# Fitting a minibinder to a DOMON-like domain

The site posed a problem of mixed chemistry: its strands carried leucine, methionine, valine and phenylalanine among arginines and acids, so a binder had to cover nonpolar surface while accommodating nearby charges. The target was a DOMON-like domain-containing protein from Erythrobacteraceae.

Target sequence: MIPHPAHPPRSIRSVLADLVRLSDGRAMARYRITGIDELVLPEFAGRGRQNDLWRTTCFELFLKGDGAAYREYNFAPSGRWAAYAFDSVREGMKSFDPIHIPEISVESGDMMATAVAFIAEGDLRGMSHAGLTAVIEESGGHMSYWALAHGGERPDFHDPACFALELGAAAPA

Starting minibinder, 81 residues: MEYSVTVFLKSGAVVQIFIDASDDGVTVYTSDPSLPVEVSYEDGRLRILVKNEDVEHVEIFGPDGEVIVIYPDGSREVRRR

Predicted complex (target, then binder):
């Protein structure tokens, strides 16, 4: 991932992200971070749906097919999540129920953090592209915005330019 | 030194292992204690032994942001940061 140049990180050195299809019917969104001296992770709050998770450190997955419609998942380190469907860029937003409740776990030490979110592989059905993004808060309320690609002068994860991960056939061959 | 290790099993299961290693000892967290894992750290070298009968591959994320992938035949590759 790359940080949006308008909002450079303070100590965060790297953010790696991928989306892995598992042979047990799950998909794993994975986010790995170094340079975490000032990283703010929200406390565990239990599993549950919650809006406005992006106000602090929050990991995100966007899924789109061939049309303008797309879905957004928010995976918070607190174990809270959200899932939204859009008819087109920021239009027609409504909540939807994923096939499985997203399962989120975070491990963090002094030098690195790893976050994973598990969803049903079936949620990827009909999807051709993904965006992997993160809002990262550091001490003092400093925010940086990480994506596979950025499309404009301001961070906007809903920009189709951010959907830079091509999804192949359902199974790794 | 800290390492995040992901073990991909042939069944599709994923075992996550977080290692904190220093001259004073090694601390290991695992998401599945039933997977036998031996970890040692000596002279700046991390050694991980995982029973490989069900292992598809292992990914090691290190403190420098590099990812090393290890396959059951002992081959390895370095992936981008």
């Amino acid at each position: 991932m790359i940080p949006h140049p308008a909002h450079p990180p303070r100590s965060i050195r790297s953010v790696l992200a991928d989306l892995v299809r598992l042979s047990d019917g799950r998909a794993m969104a994975r986010y790995r971070i170094t340079g975490i001296d000032e990283l703010v992770l929200p406390e565990f709050a239990g599993r549950g749906r919650q809006n406005d998770l992006w106000r602090t450190t929050c990991f995100e997955l966007f899924l789109k097919g061939d049309g303008a419609a797309y879905r957004e998942y928010n995976f918070a380190p607190s174990g809270r999540w959200a899932a939204y469907a859009f008819d087109s860029v920021r239009e027609g937003m409504k909540s939807f129920d994923p096939i499985h409740i997203p399962e989120i776990s975070v491990e963090s030490g002094d030098m690195m953090a790893t976050a994973v979110a598990f969803i049903a592989e079936g949620d990827l059905r009909g999807m051709s592209h993904a965006g992997l993004t993160a809002v990262i808060e550091e001490s003092g309320g400093h925010m940086s915005y990480w994506a596979l690609a950025h499309g404009g002068e301001r961070p906007d994860f809903h920009d189709p330019a951010c959907f830079a991960l091509e999804l192949g056939a359902a199974a790794p061959a | 030194m800290e390492y995040s290790v992901t073990v991909f099993l042939k069944s599709g299961a994923v075992v996550q292992i977080f290692i904190d290693a220093s001259d004073d000892g090694v601390t290991v967290y695992t998401s599945d204690p039933s997977l036998p894992v031996e970890v040692s750290y000596e002279d700046g070298r991390l050694r991980i032994l995982v029973k490989n009968e069900d292992v598809e591959h292992v990914e090691i994320f290190g403190p420098d942001g590099e990812v090393i992938v290890i396959y059951p035949d002992g081959s390895r590759e370095v992936r981008r940061r």

All structures and binding outcomes were computed, not measured. Residues belong to the binder unless marked as the target's.

## F to V at position 61, P to E at position 63

In the starting design, F61 lay against target L16, R32, T34 and M112, and P63 against target M111 and M112. Once mutated, the binder was predicted to bind far more loosely. No reliable pose emerged, but valine may have been too small to replace the ring.

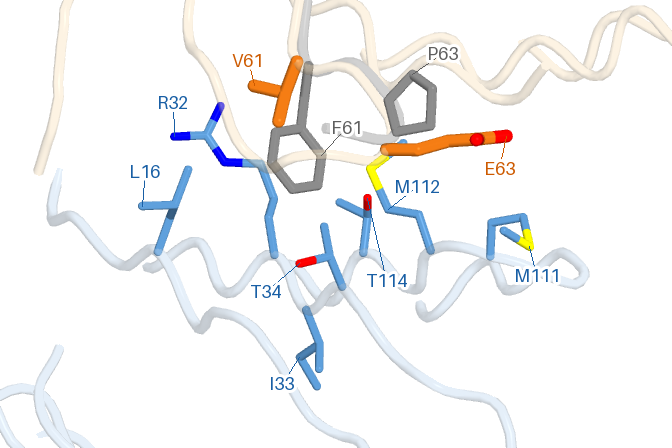
F to V at 61 and P to E at 63 near target L16, R32 and M112, with old side chains gray, new ones orange and target residues blue. These views use one predicted model apiece and draw its polar contacts as dashes; the discussion ignores those that don't recur across predictions.

## E to R at position 2, F to V at position 61

E2 hydrogen-bonded to the backbone of target D110, M111 and M112, the last also touched by F61. Owing to these changes, the modelled complex weakened greatly. Its pose was uncertain, and losing either the carboxylate or the ring could have been responsible.

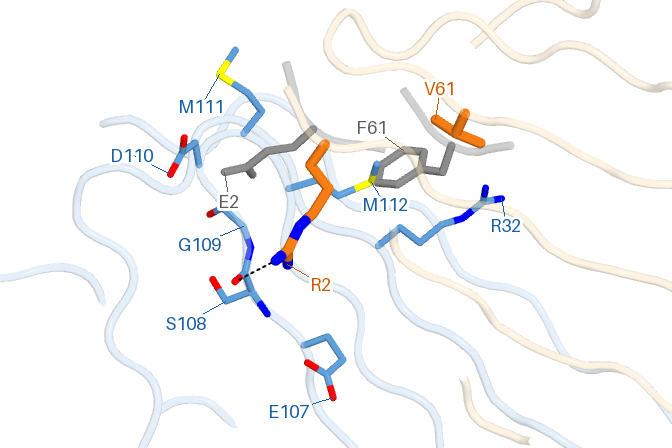
E to R at 2 and F to V at 61, near target R32, D110 and M112.

## F to L at position 18, I to F at position 60

F18 rested on target G109 and M112, while I60 made no consistent target contact. As a variant of the running best, this mutant was a far weaker predicted binder. It could not be placed reliably, perhaps because aromatic packing was lost or F60 disturbed the binder's fold.

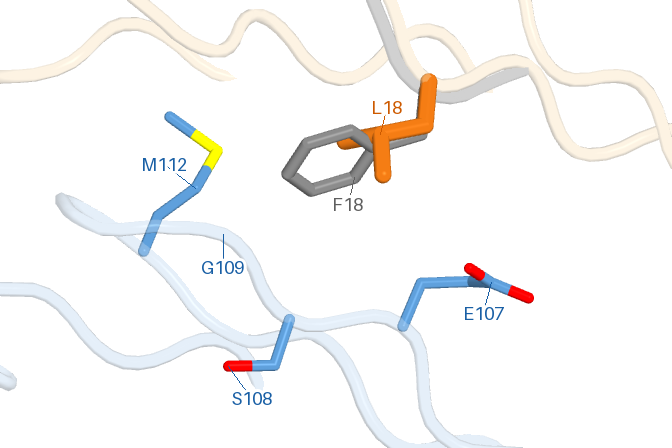
F to L at 18, overlaid on the earlier pose, near target G109 and M112.

## F to D at position 18, E to L at position 59, F to V at position 61

Both phenylalanines touched target M112, and E59 formed salt bridges with target R30 and R32. For the modelled complex, the changes were strongly affinity-reducing. No dependable pose remained, plausibly because packing and charge pairing were removed together.

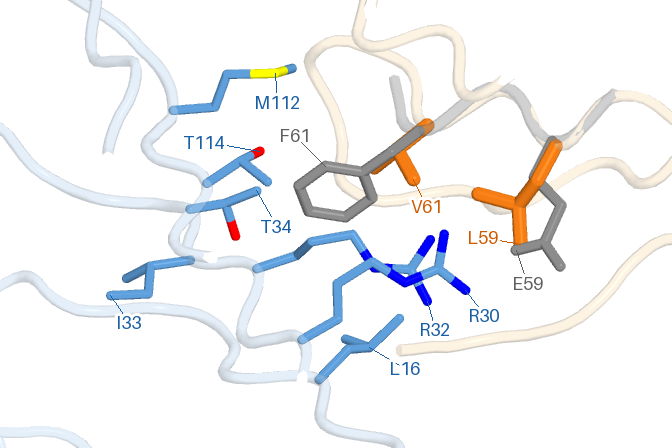
F to V at 61 and E to L at 59, overlaid on the earlier pose, near target R30 and R32.

## G to N at position 62, P to E at position 63, V to E at position 67

G62 grazed target T34 and M112, P63 contacted target M111 and M112, and V67 brushed target L16 and R32. The predicted effect was favorable for binding, and this mutant became the running best.

E67, on strand 7, formed a salt bridge with target R32, which E59 relinquished. E63 retained target M111 and hydrogen-bonded through its backbone to target R13, while N62 stayed peripheral. The new polar contacts may have supplied the gain. The tolerance of E63 here suggested that V61 had driven the first mutant's loss.

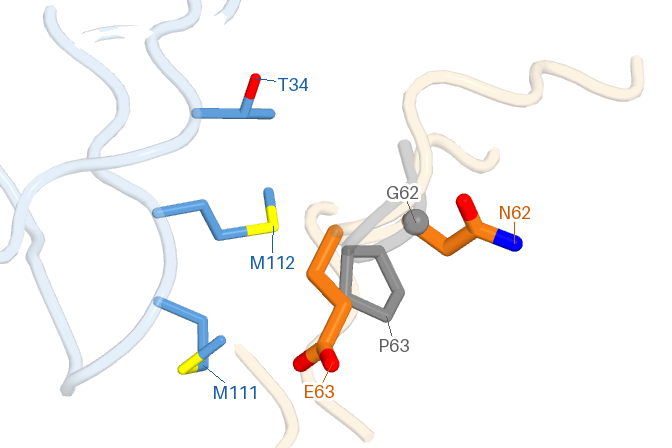
P to E at 63 and G to N at 62, near target T34, M111 and M112.

## S to L at position 4, G to E at position 12, V to L at position 14

S4 hydrogen-bonded to target T114, and the G12 backbone to target S23. V14 sat against target L22, M28 and F118. Once the changes were made, predicted binding was far looser. L4 packed against target R32 and T114, but both hydrogen bonds vanished and L14 kept only target M28. The larger side chains probably fitted this face poorly.

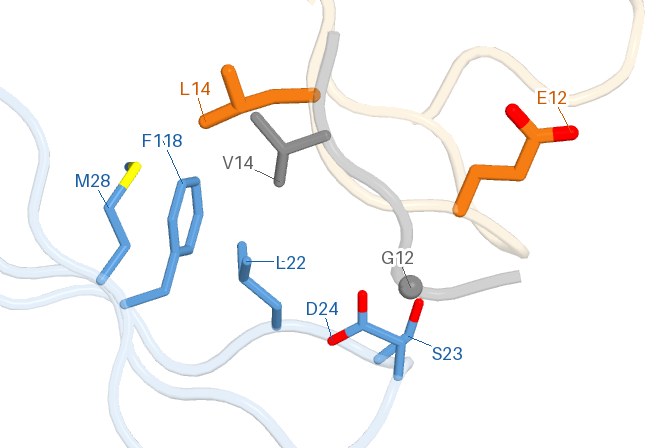
G to E at 12 and V to L at 14, near target L22, S23 and M28.

## E to M at position 2, Y to M at position 3

E2 bonded to the target backbone from D110 to M112, whereas Y3 only grazed target M112. With both replaced, the predicted complex weakened sharply. M2 still touched target M111 and M112 but made no hydrogen bonds, and S4 lost its bond to target T114. The carboxylate's bonds apparently outweighed its repulsion from target D110.

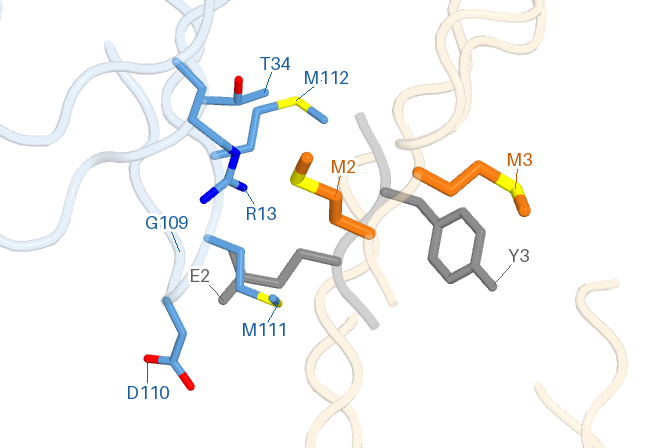
E to M at 2 and Y to M at 3, near target D110, M111 and M112.

## H to R at position 57, D to L at position 64

H57 had no persistent target contact, and loop residue D64 brushed target R13. This mutant was a stronger predicted binder than the running best and replaced it. R57 only grazed target V20, and L64 had no steady partner, although the G12 backbone gained a hydrogen bond to target R26. Contacts at the changed positions did not explain the gain.

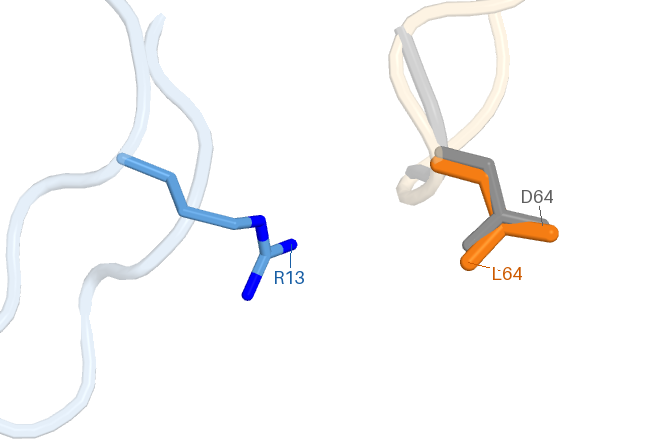
D to L at 64, near target R13.

## G to N at position 12, Y to R at position 29

The G12 backbone bonded to target S23 and R26, and Y29 leaned on target E107. In the modelled complex, the pair was affinity-reducing. R29 gained a salt bridge with target E107 and a hydrogen bond to the target S108 backbone, but N12 lost glycine's bonds. These may require a backbone shape that glycine adopts most easily.

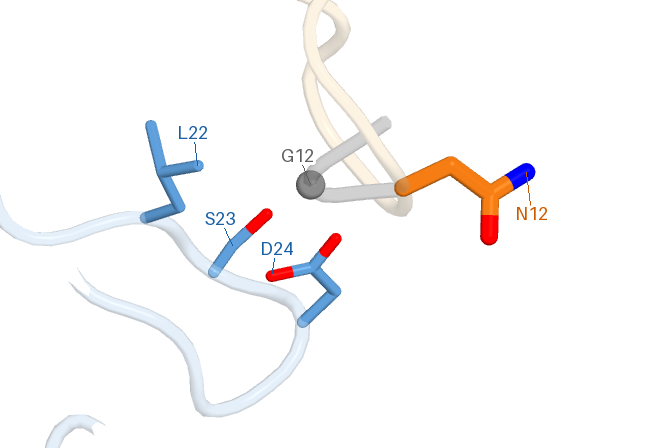
G to N at 12, near target S23 and D24.

## A to S at position 13, E to F at position 67, R to Y at position 81

A13 skimmed target D24 and R26, E67 paired with target R32, and R81 touched target L16. The computed effect was highly unfavorable for binding. S13 and Y81 kept similar contacts, but F67 forfeited the salt bridge, a likely cause. Backbone bonds from K10 to target S23 and from G12 to target R26 also disappeared.

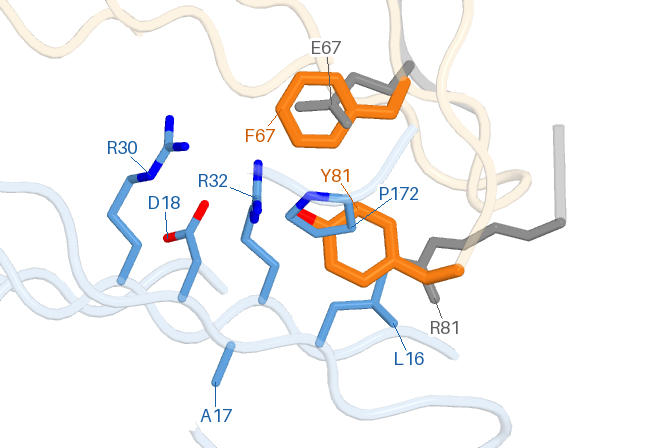
R to Y at 81 and E to F at 67, near target L16 and R32, with the old binder overlaid on the new pose.

## S to L at position 4, Y to H at position 29

S4 bonded to target T114, and Y29 lay against target E107. Once both were exchanged, the binder was expected to bind more loosely. H29 hydrogen-bonded to target E107, but L4 traded its bond for packing, and T6 lost its bond to target R30. Leucine may have disrupted the polar contacts along strand 1.

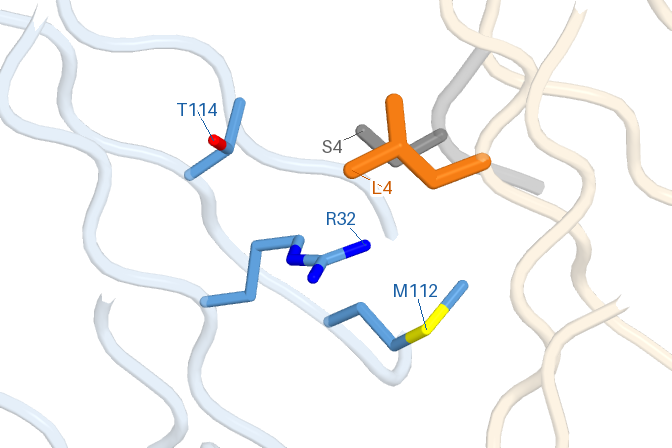
S to L at 4, near target R32 and T114.

## G to F at position 12, Y to D at position 29, F to I at position 61

G12 bonded to target S23 and R26, Y29 touched target E107, and F61 covered target L16, R32, T34 and M112. Owing to the three changes, the computed complex weakened greatly. F12 packed against target S23 and D24 without the backbone bonds, D29 faced the like charge of target E107, and I61 reached only target L16. Each could have contributed.

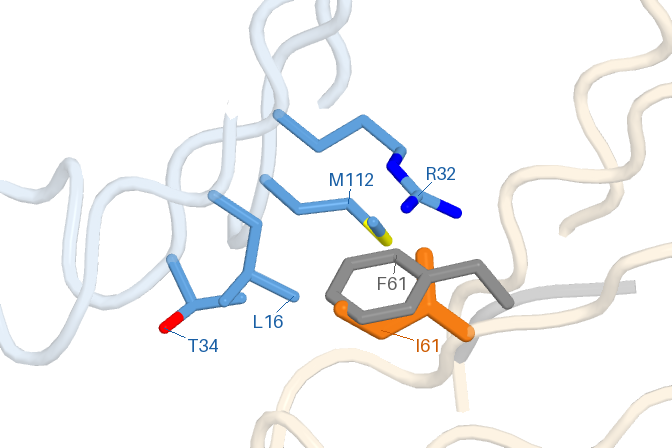
F to I at 61, near target L16, R32, T34 and M112.

## Q to F at position 16, R to H at position 81

Q16, on strand 2, contacted target V116, and R81 contacted target L16. As a variant of the running best, this mutant was a stronger predicted binder, and it was carried forward. F16 spread across target M28, V116 and F118, while H81 kept target L16. An aromatic ring suited that nonpolar patch and was the likelier source of the gain, though neither change was tested alone.

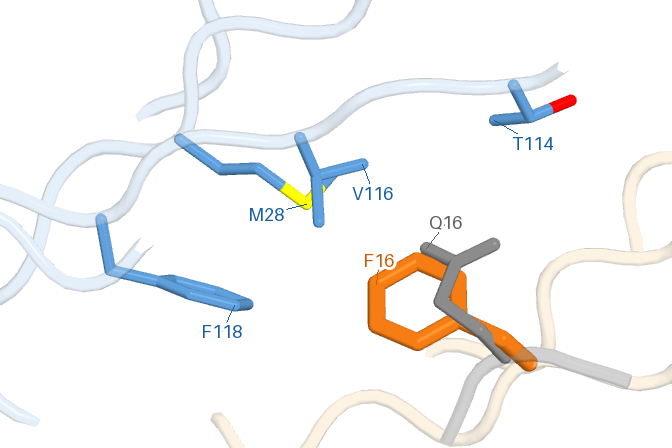
Q to F at 16, near target M28, V116 and F118.

## S to L at position 4, Y to R at position 29

S4 now touched target M112 besides bonding to target T114, and Y29 still met target E107. For the binder in complex, the changes reduced predicted affinity. R29 again formed a salt bridge with target E107, but the hydrogen bonds from positions 4 and 6 were lost, which again suggested a cost of leucine.

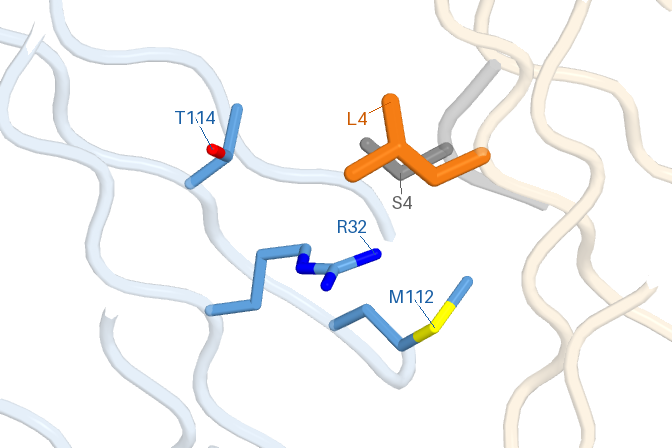
S to L at 4, near target R32, M112 and T114.

## S to N at position 11, E to L at position 63

S11 lightly touched target S23 and D24, and E63 rested on target M111. The predicted effect on binding was strongly unfavorable. N11 remained marginal, L63 broadened its packing to target T34 and M112, and F18 shifted from target G109 toward E107 and T114. These contacts did not readily explain so large a loss.

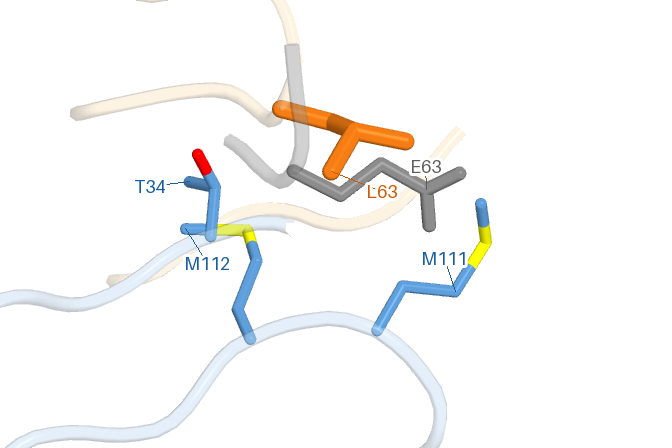
E to L at 63, near target T34, M111 and M112.

## Y to E at position 3, K to F at position 10

Y3 grazed target M112, and the K10 backbone bonded to target S23. Once these changes were introduced, the modelled binder bound more loosely. Both contacts persisted, leaving the decline unexplained.

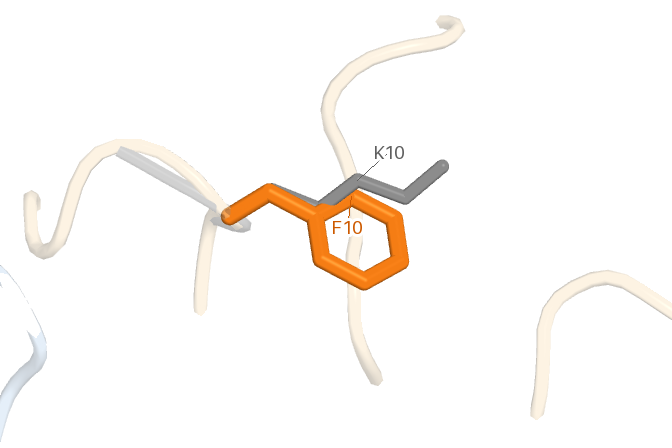
K to F at 10, with no target residue close enough to draw.

## The resulting design

The best design combined N62, E63, E67, R57, L64, F16 and H81. It was predicted to bind far better than the start, with a confidently modelled interface.

Final sequence: MEYSVTVFLKSGAVVFIFIDASDDGVTVYTSDPSLPVEVSYEDGRLRILVKNEDVERVEIFNELGEEIVIYPDGSREVRRH

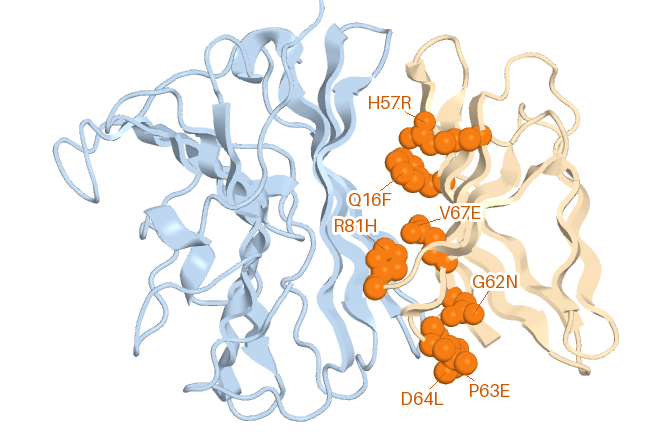
The final complex, with the target pale blue, the binder pale orange and side chains differing from the start as orange spheres.

## What the predictions favored

Because changes always came in groups, preferences at single positions remained inferences. The predictions favored aromatic rings at the main packing sites: F61 on target L16, R32, T34 and M112, F18 on target G109 and M112, and F16 on target M28, V116 and F118, beside a compact V14.

Around these, they favored specific polar contacts: E2 to the target backbone from D110 to M112, a small hydroxyl at position 4 to target T114, the G12 backbone to target S23 and R26, and acids at positions 59 and 67 to target R30 and R32, respectively.

Disfavored mutants included those that shrank F18 or F61, enlarged S4 or G12, removed the acid at position 2, 59, 63 or 67, or replaced Y29. Extra packing or a new salt bridge did not rescue predicted binding when the hydrogen bonds at position 4 or 12 were lost.